Designing a minibinder for the edge of a mucin-binding protein

An exposed beta strand poses an awkward chemical problem. Its backbone and polar side chains are already well served by water, and a binder has to replace the hydrogen bonds it displaces while finding some nonpolar surface to cover. This site on the mucin-binding protein of Bombilactobacillus mellis offered such a surface, with charged residues on its flanks. All structures and outcomes here reflect a computational model's view of the interface, not laboratory measurements.

Target sequence: MKTSETKSLIRTVNIHRPSGTIQTYRQPVVLVRTVYVNAVNGAKSYGSWSVGSWDAVPVPVITGYTASQAQVAAQQVTAQDSDQLLDIYYTKA

Starting minibinder, 90 residues: DARIEFSSRRFNPAVFSDDPALASMTIEELARLALLRDETLDIPAGHETIFTRHFTYGGRRYRISITLYNESDDDPPRLRLVSLTVERLD

In silico complex, binder last:
């Protein structure tokens, strides 16, 4: 018997604009692997996890301010990764 | 200037506040509370972005979150309203 198992991972990027607006990007990824179940004894074996990615996130350039990060890079996502939370703030230049 | 299209097929009114002070506001008026007119929206084509603000109305404080989806690579972009929620803070 053959089934699947999933794992969901999310990167959340909060951009705290100087205006007080928070601009949020939510980047979910679903990873999957095959689960093989022996019909007689119920023993399980596993295929490899798929690999996903989080696309780069644009960080606005705001005149008179410097962002705490100039960019949020694209990143490969594997089953060994965890959810990420990034907060980007602006300071007056 | 970005244009927002309010043809939401997945809009859920249950996420609105039942606050009577806000009951007369249209979805377009509420959306404009979440977005400053002078701010350039930079939403990548094919992506959803959430904008969250606090505002005061009728002496009460609120949090509003609007989710917009950019349907196009065009300039100005074509934005669709995905969801809008309002929560009273006090």
């Amino acid at each position: 018997m053959k089934t699947s198992e999933t794992k969901s991972l999310i990167r959340t990027v909060n951009i705290h604009r100087p205006s007080g607006t928070i601009q949020t990007y939510r980047q979910p990824v679903v990873l999957v692997r095959t689960v093989y179940v022996n019909a007689v004894n119920g023993a399980k074996s596993y295929g490899s996890w798929s690999v996903g990615s989080w696309d780069a996130v644009p960080v606005p350039v705001i005149t008179g301010y410097t962002a705490s990060q100039a960019q949020v890079a694209a990143q490969q996502v594997t089953a060994q990764d965890s959810d990420q939370l990034l907060d980007i703030y602006y300071t007056k230049a | 200037d970005a244009r927002i299209e309010f043809s939401s097929r997945r809009f859920n009114p249950a996420v609105f506040s039942d606050d009577p002070a806000l009951a007369s506001m249209t979805i377009e008026e509420l959306a404009r509370l979440a977005l400053l007119r002078d701010e350039t929206l930079d939403i990548p084509a094919g992506h959803e972005t959430i904008f969250t603000r606090h505002f005061t109305y009728g002496g009460r404080r609120y949090r509003i979150s609007i989710t917009l989806y950019n349907e196009s690579d065009d300039d100005p972009p074509r934005l669709r309203l995905v969801s809008l929620t309002v929560e009273r803070l006090d």

The binder's second strand paired with the target's backbone at Ile22 and Thr24, while the preceding binder loop reached target Arg17, Tyr25 and Pro58.

The first round tried Thr52Ser in that second strand, where the threonine made a backbone hydrogen bond to target Ile22. The substitution likely left the binder neither tighter nor looser than the start. Serine kept the bond, suggesting that threonine's methyl group mattered little, and the starting design was retained.

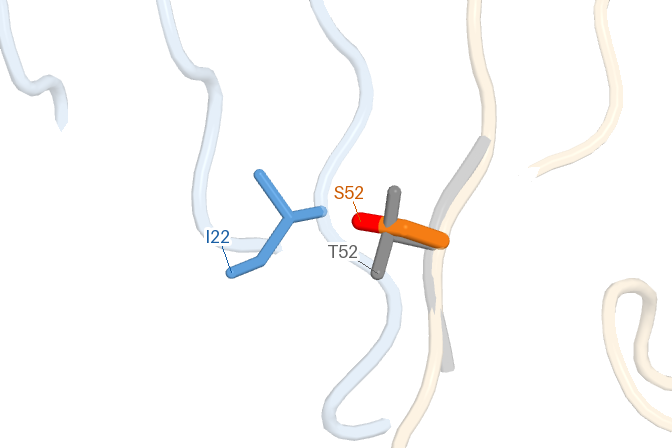
Thr52Ser beside target Ile22, with the old side chain in gray, the new one in orange and the target in blue. The close-ups each come from a single predicted structure, whose polar contacts are dashed; the text goes by what most predictions agree on, which may be fewer bonds.

Round 2 made Leu36Glu, at a loop leucine that grazed target Ser19 and Thr21. It made for an essentially unchanged binder in the prediction and was not kept. Glutamate settled against Ser19, but binder Glu39 and Arg53 lost their hydrogen bonds to target Thr21, and binder Pro44 its packing with target Tyr25, perhaps offsetting any gain.

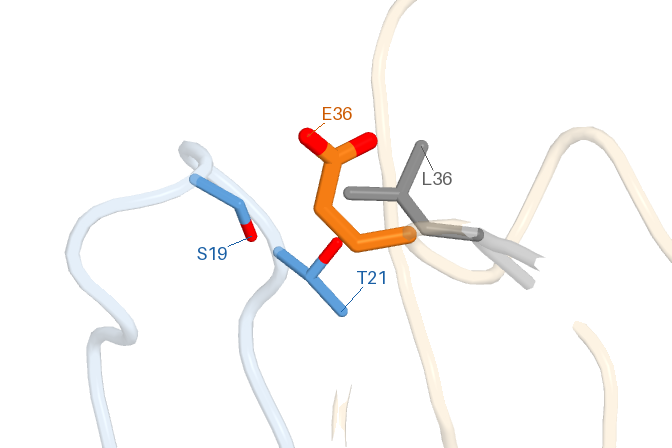
Leu36Glu with target Ser19 and Thr21.

Round 3 tested Phe51Leu in the second strand, where the ring lay against target Thr21 and Gln23. Predicted binding went up, and this became the best design so far. Leucine covered the same residues, while binder Leu41 and Thr49 gained hydrogen bonds to target Gln23 and the Thr24 backbone, respectively. Some neighboring contacts lapsed, but the smaller side chain may have let the strands seat more comfortably.

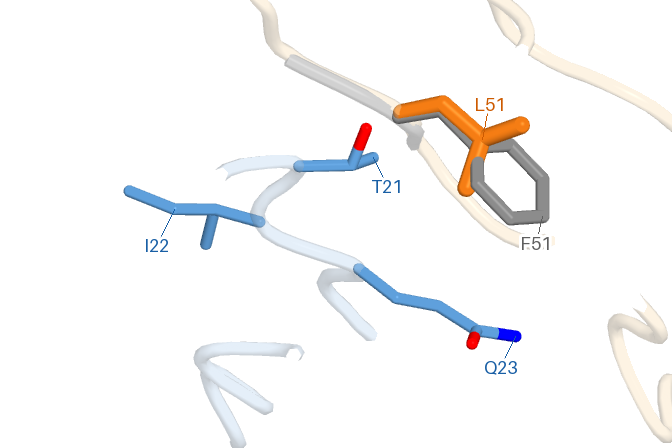
Phe51Leu with target Thr21, Ile22 and Gln23.

With Leu51 in place, round 4 tried Arg53Lys, at a strand arginine that now only brushed target Thr21. This left modelled binding about where it was. Lysine kept the charge and lay loosely near target Ser19 and Thr21, and it was not adopted.

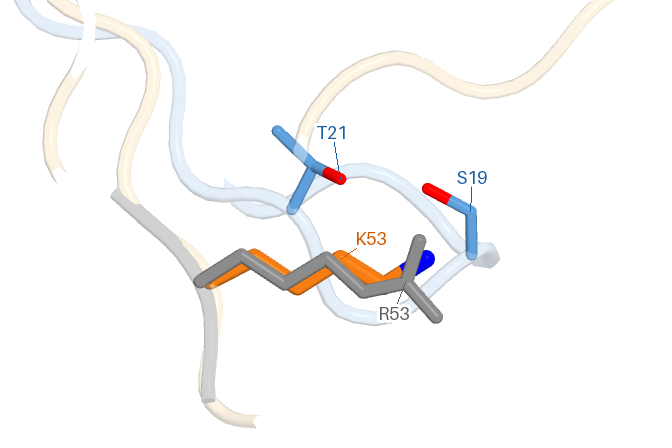
Arg53Lys with target Ser19 and Thr21.

Round 5 made Arg53Lys/Tyr57His, changing that same arginine and a strand tyrosine with no lasting target contact. The pair was predicted to bind much like the best design so far and was dropped. Lysine skimmed target Thr21, and histidine found no regular partner.

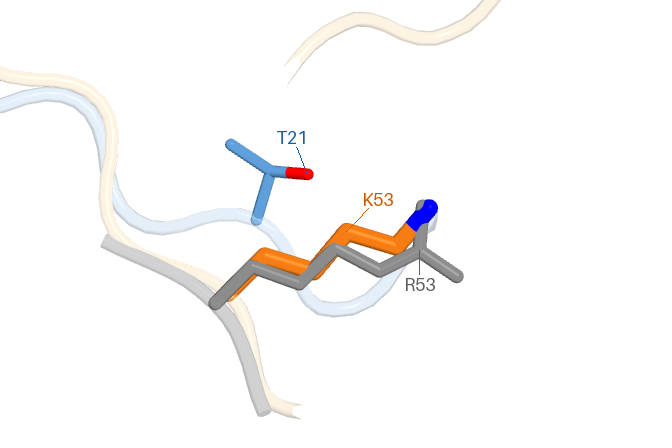
Arg53Lys beside target Thr21.

Round 6 made Ile50Lys/Leu51Val. Binder Ile50 paired with the backbone of target Thr24 and leaned on target Arg26, while binder Leu51 covered target Thr21 and Gln23. The variant was probably a far weaker binder and could not be placed reliably. Lysine may have been repelled by Arg26, or valine may have been too short, but the effects were not separated.

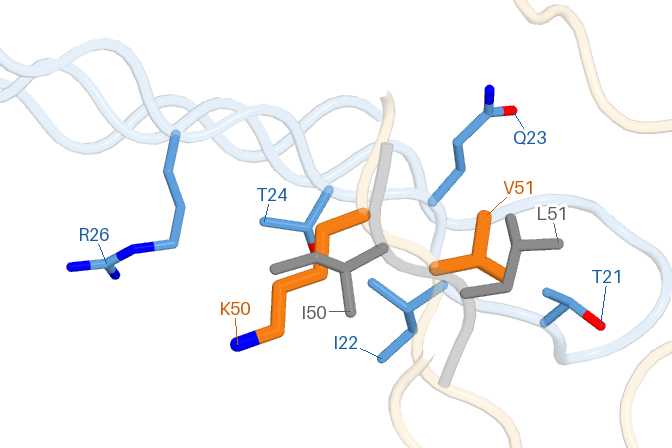
Ile50Lys/Leu51Val overlaid on the earlier pose, with target Thr21 through Thr24 and Arg26.

Round 7 put Glu39Asp/Asp42Gly into the loop. The glutamate packed and formed a salt bridge with target Arg17 and hydrogen bonded to target Ser19; the aspartate rested on target Pro60. The pair likely loosened binding and was discarded. Binder Asp39 kept the bridge and bonded to target Ser19 and Thr21 but no longer lay along Arg17, glycine made only glancing contacts, and the loop's backbone bonds rearranged. Shorter reach or added flexibility could have been responsible.

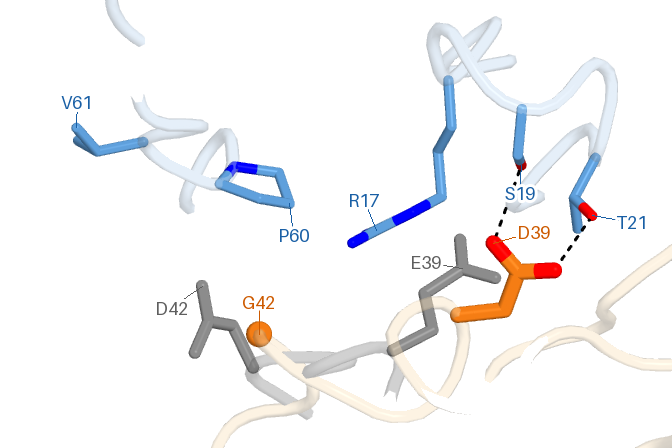
Glu39Asp/Asp42Gly with target Arg17, Ser19, Thr21, Pro60 and Val61.

Round 8 tried Glu39Asp/Glu48Phe, again shortening the partner of target Arg17 and also replacing a strand glutamate that grazed target Tyr25. This made for a much worse predicted binder, with no dependable placement. Since Asp39 had still allowed docking in round 7, suspicion fell on the phenylalanine, though it was never tested alone.

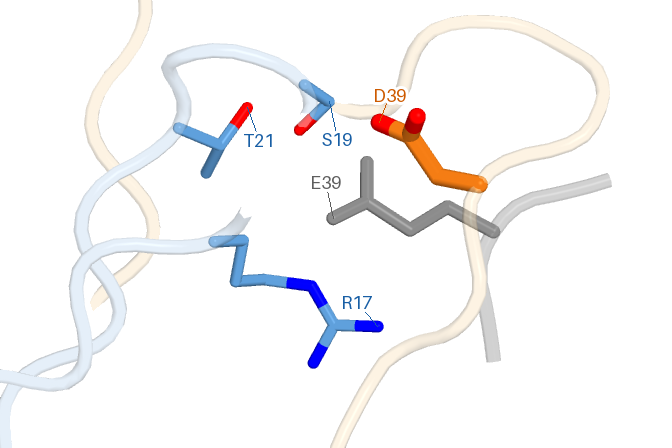
Glu39Asp overlaid on the earlier pose, with target Arg17, Ser19 and Thr21.

Round 9 made Ala34Val/His47Lys. The alanine, in the second helix, lightly touched target Thr21, and the histidine, in the second strand, just reached target Asp55. Computed binding rose, and both substitutions were carried forward. Lysine formed a salt bridge with Asp55, valine stayed peripheral, and binder Arg53 gained packing with target Thr21 and a hydrogen bond to the target's Ser19 backbone. A longer, reliably charged side chain plausibly suited Asp55, although valine may also have contributed.

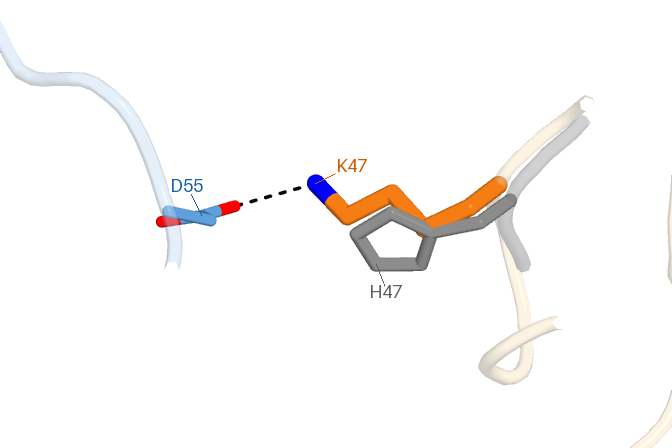
His47Lys beside target Asp55.

Round 10 introduced Leu41Arg/Glu48Asn, at loop and strand positions that only skirted target Gln23 and Tyr25, respectively. In the best design so far, the pair shifted predicted binding sharply for the worse, leaving no convincing complex. Such faint contacts did not explain the loss; either residue may have supported the binder's own shape.

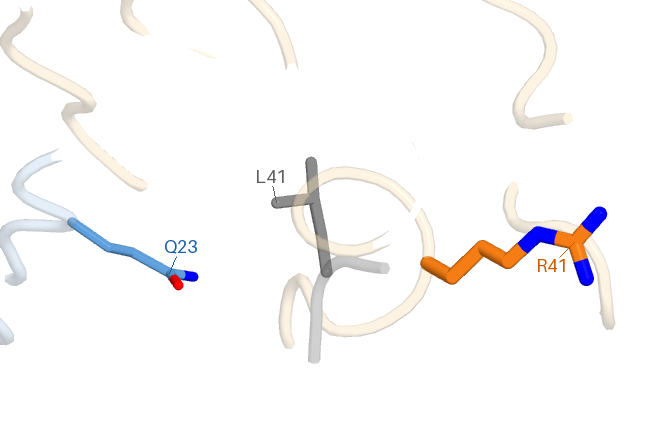
Leu41Arg overlaid on the earlier pose, beside target Gln23.

Round 11 tested Leu35Ile/Arg53Lys. The loop leucine had no consistent target partner, while the arginine bonded to the target's Ser19 backbone and both bonded and packed with its Thr21. Predicted binding was about unchanged, and neither substitution was kept. Isoleucine stayed uninvolved, and lysine retained the Ser19 bond and lay against target Gly20 and Thr21, apparently an adequate replacement.

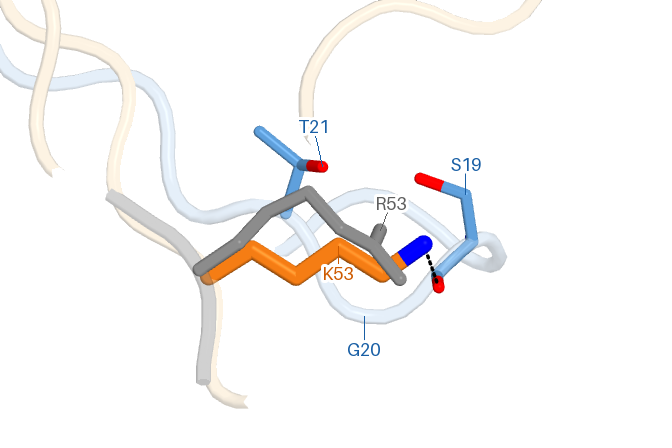
Arg53Lys with target Ser19, Gly20 and Thr21.

Round 12 made Thr40Asp/Tyr57His. The loop threonine bonded through its backbone to target Arg17, and the tyrosine lay outside the interface. The variant was probably as good as the best design so far, which it did not replace. Histidine remained unengaged and aspartate kept the backbone bond, its charge bringing no evident benefit.

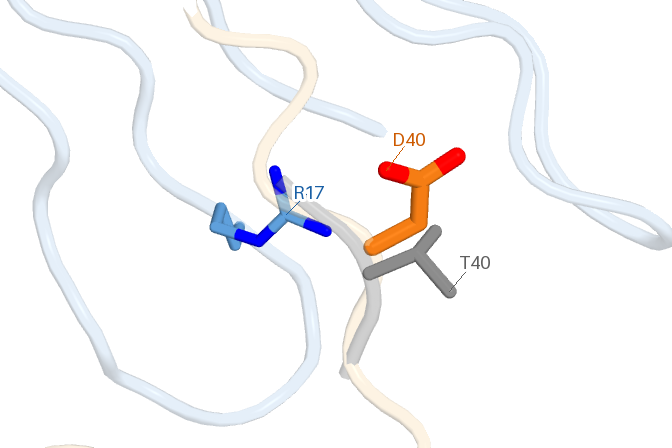
Thr40Asp beside target Arg17.

Round 13 tried Arg53Lys alone, with the arginine engaging target Ser19 and Thr21. The binder likely became neither tighter nor looser, and arginine stayed. Lysine only brushed target Ser19, Gly20 and Thr21, and binder Glu39 lost its bond to Ser19, suggesting that these hydrogen bonds were worth little.

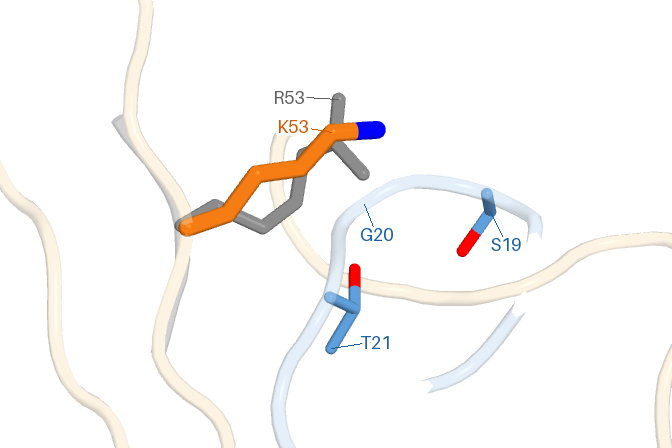
Arg53Lys near target Ser19, Gly20 and Thr21.

Round 14 made Lys47Ile/Ile50Val, changing the strand residues that bridged to target Asp55 and leaned on target Arg26. The result was a far worse binder in the model. Isoleucine lost the salt bridge and merely grazed target Gln27, while valine kept its backbone pairing but no longer rested on Arg26. Binder Asp42 and Thr49 also lost bonds to target Tyr25 and Thr24. Either substitution could have unsettled this end of the interface.

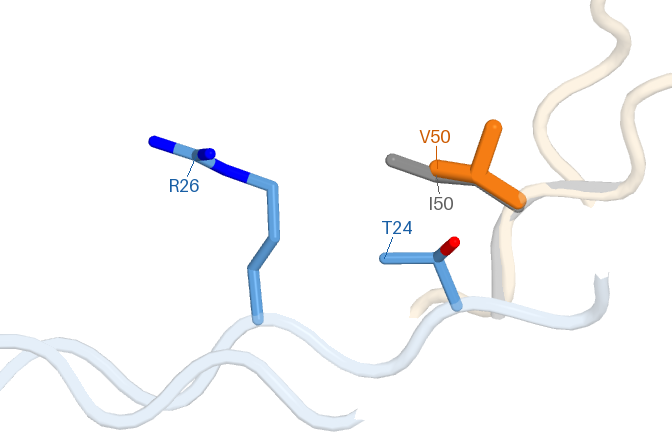
Ile50Val with target Thr24 and Arg26.

Round 15 put Tyr69Arg into the third strand, where tyrosine made no sustained contact with the target. Predicted binding fell steeply. Arginine found no stable partner either, but the binder shifted, its Glu39 losing the bond to target Ser19 and its Arg53 the packing against target Thr21. The effect was presumably indirect, perhaps through the fold behind the interface.

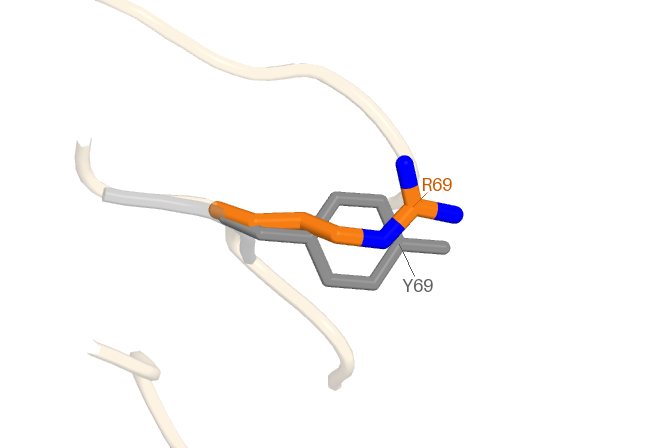
Tyr69Arg with the old binder overlaid on the new pose and no target residue near enough to draw.

Round 16 tried Pro44Gln/Glu48Gly. The loop proline nestled against target Tyr25 and Pro58, and the glutamate brushed Tyr25. Modelled binding shifted very unfavorably, and no trustworthy docking emerged. Losing proline's rigid, nonpolar ring could have cost packing, and glycine could have weakened the strand.

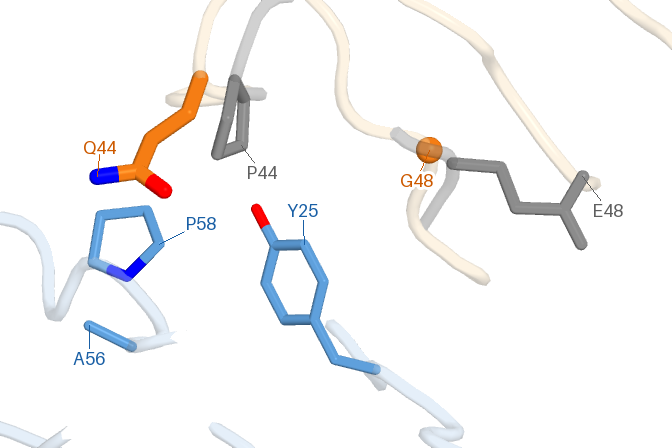
Pro44Gln/Glu48Gly overlaid on the earlier pose, with target Tyr25, Ala56 and Pro58.

Round 17 made Glu39Leu, at the loop residue that bridged to target Arg17 and hydrogen bonded to target Ser19 and Thr21. This was predicted to leave a much poorer binder, without a reliable position on the target. Leucine's side chain could supply neither charge nor hydrogen bonds, which pointed to the carboxylate as an anchor.

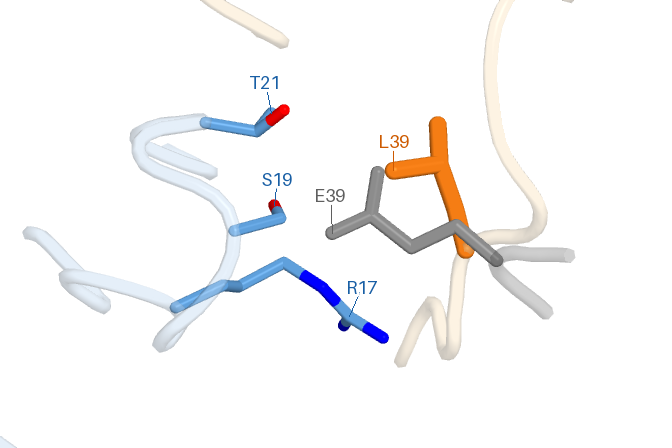
Glu39Leu overlaid on the earlier pose, with target Arg17, Ser19 and Thr21.

Round 18 tested Ile43Ser, at a loop isoleucine in marginal contact with target Gln23 and Tyr25. Versus the best design so far, the variant was probably weaker. Serine grazed only Tyr25, and binder Thr49 traded its packing against Gln23 for a hydrogen bond. The isoleucine's nonpolar bulk may have braced the loop.

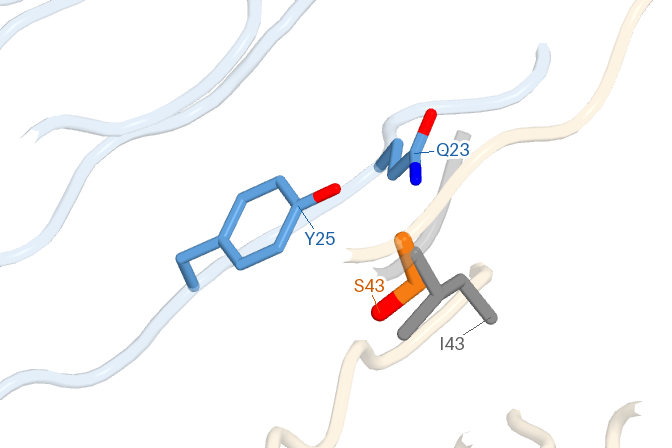
Ile43Ser with target Gln23 and Tyr25.

Round 19 made Glu5Asp/Thr40Asp, at a first-strand glutamate outside the interface and the threonine whose backbone bonded to target Arg17. Binding likely stayed about the same, and the pair was not adopted. Binder Asp5 remained uninvolved and Asp40 kept the bond, as expected of a backbone interaction, though binder Arg53 lost its packing with target Thr21.

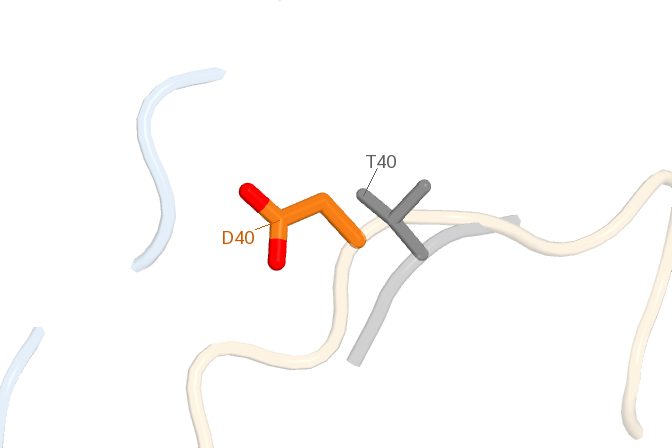
Thr40Asp, with no target residue near enough to draw.

The best design overall came from round 9, carried Ala34Val/His47Lys/Phe51Leu, and was predicted to bind far better than the start, with a confidently modelled interface.

Final sequence: DARIEFSSRRFNPAVFSDDPALASMTIEELARLVLLRDETLDIPAGKETILTRHFTYGGRRYRISITLYNESDDDPPRLRLVSLTVERLD

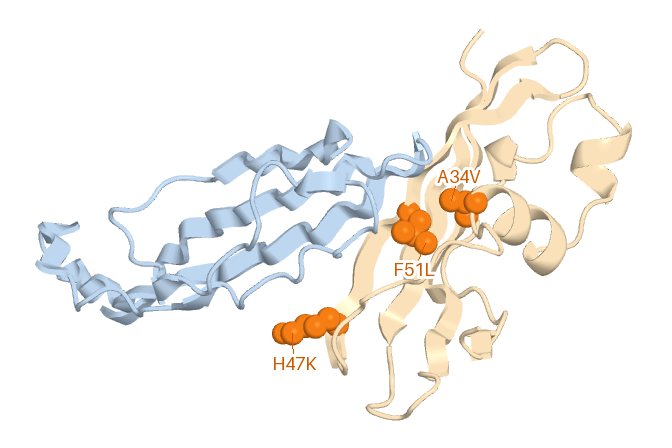
The final complex, with the target in pale blue, the binder in pale orange and the Ala34Val/His47Lys/Phe51Leu side chains as orange spheres.

For this target, the predictions favored a strand paired with the backbone of target Ile22 and Thr24, flanked by complementary charges: binder Glu39 against target Arg17 and, less certainly, binder Lys47 against target Asp55. Between them, leucine was preferred to phenylalanine at binder position 51, over target Thr21 and Gln23. Further packing came from binder Thr49 on target Gln23 and Tyr25, binder Ile50 on target Arg26, and binder Pro44 on target Tyr25 and Pro58, though none was tested alone.

Within the binder, the predictions tolerated aspartate at 40, serine at 52 and lysine at 53. They argued against a nonpolar leucine at 39, and against making Ile43 or Tyr69 more polar despite their scant target contact. They also favored leaving Glu48 alone, since every variant that replaced it fared far worse, albeit always alongside another substitution.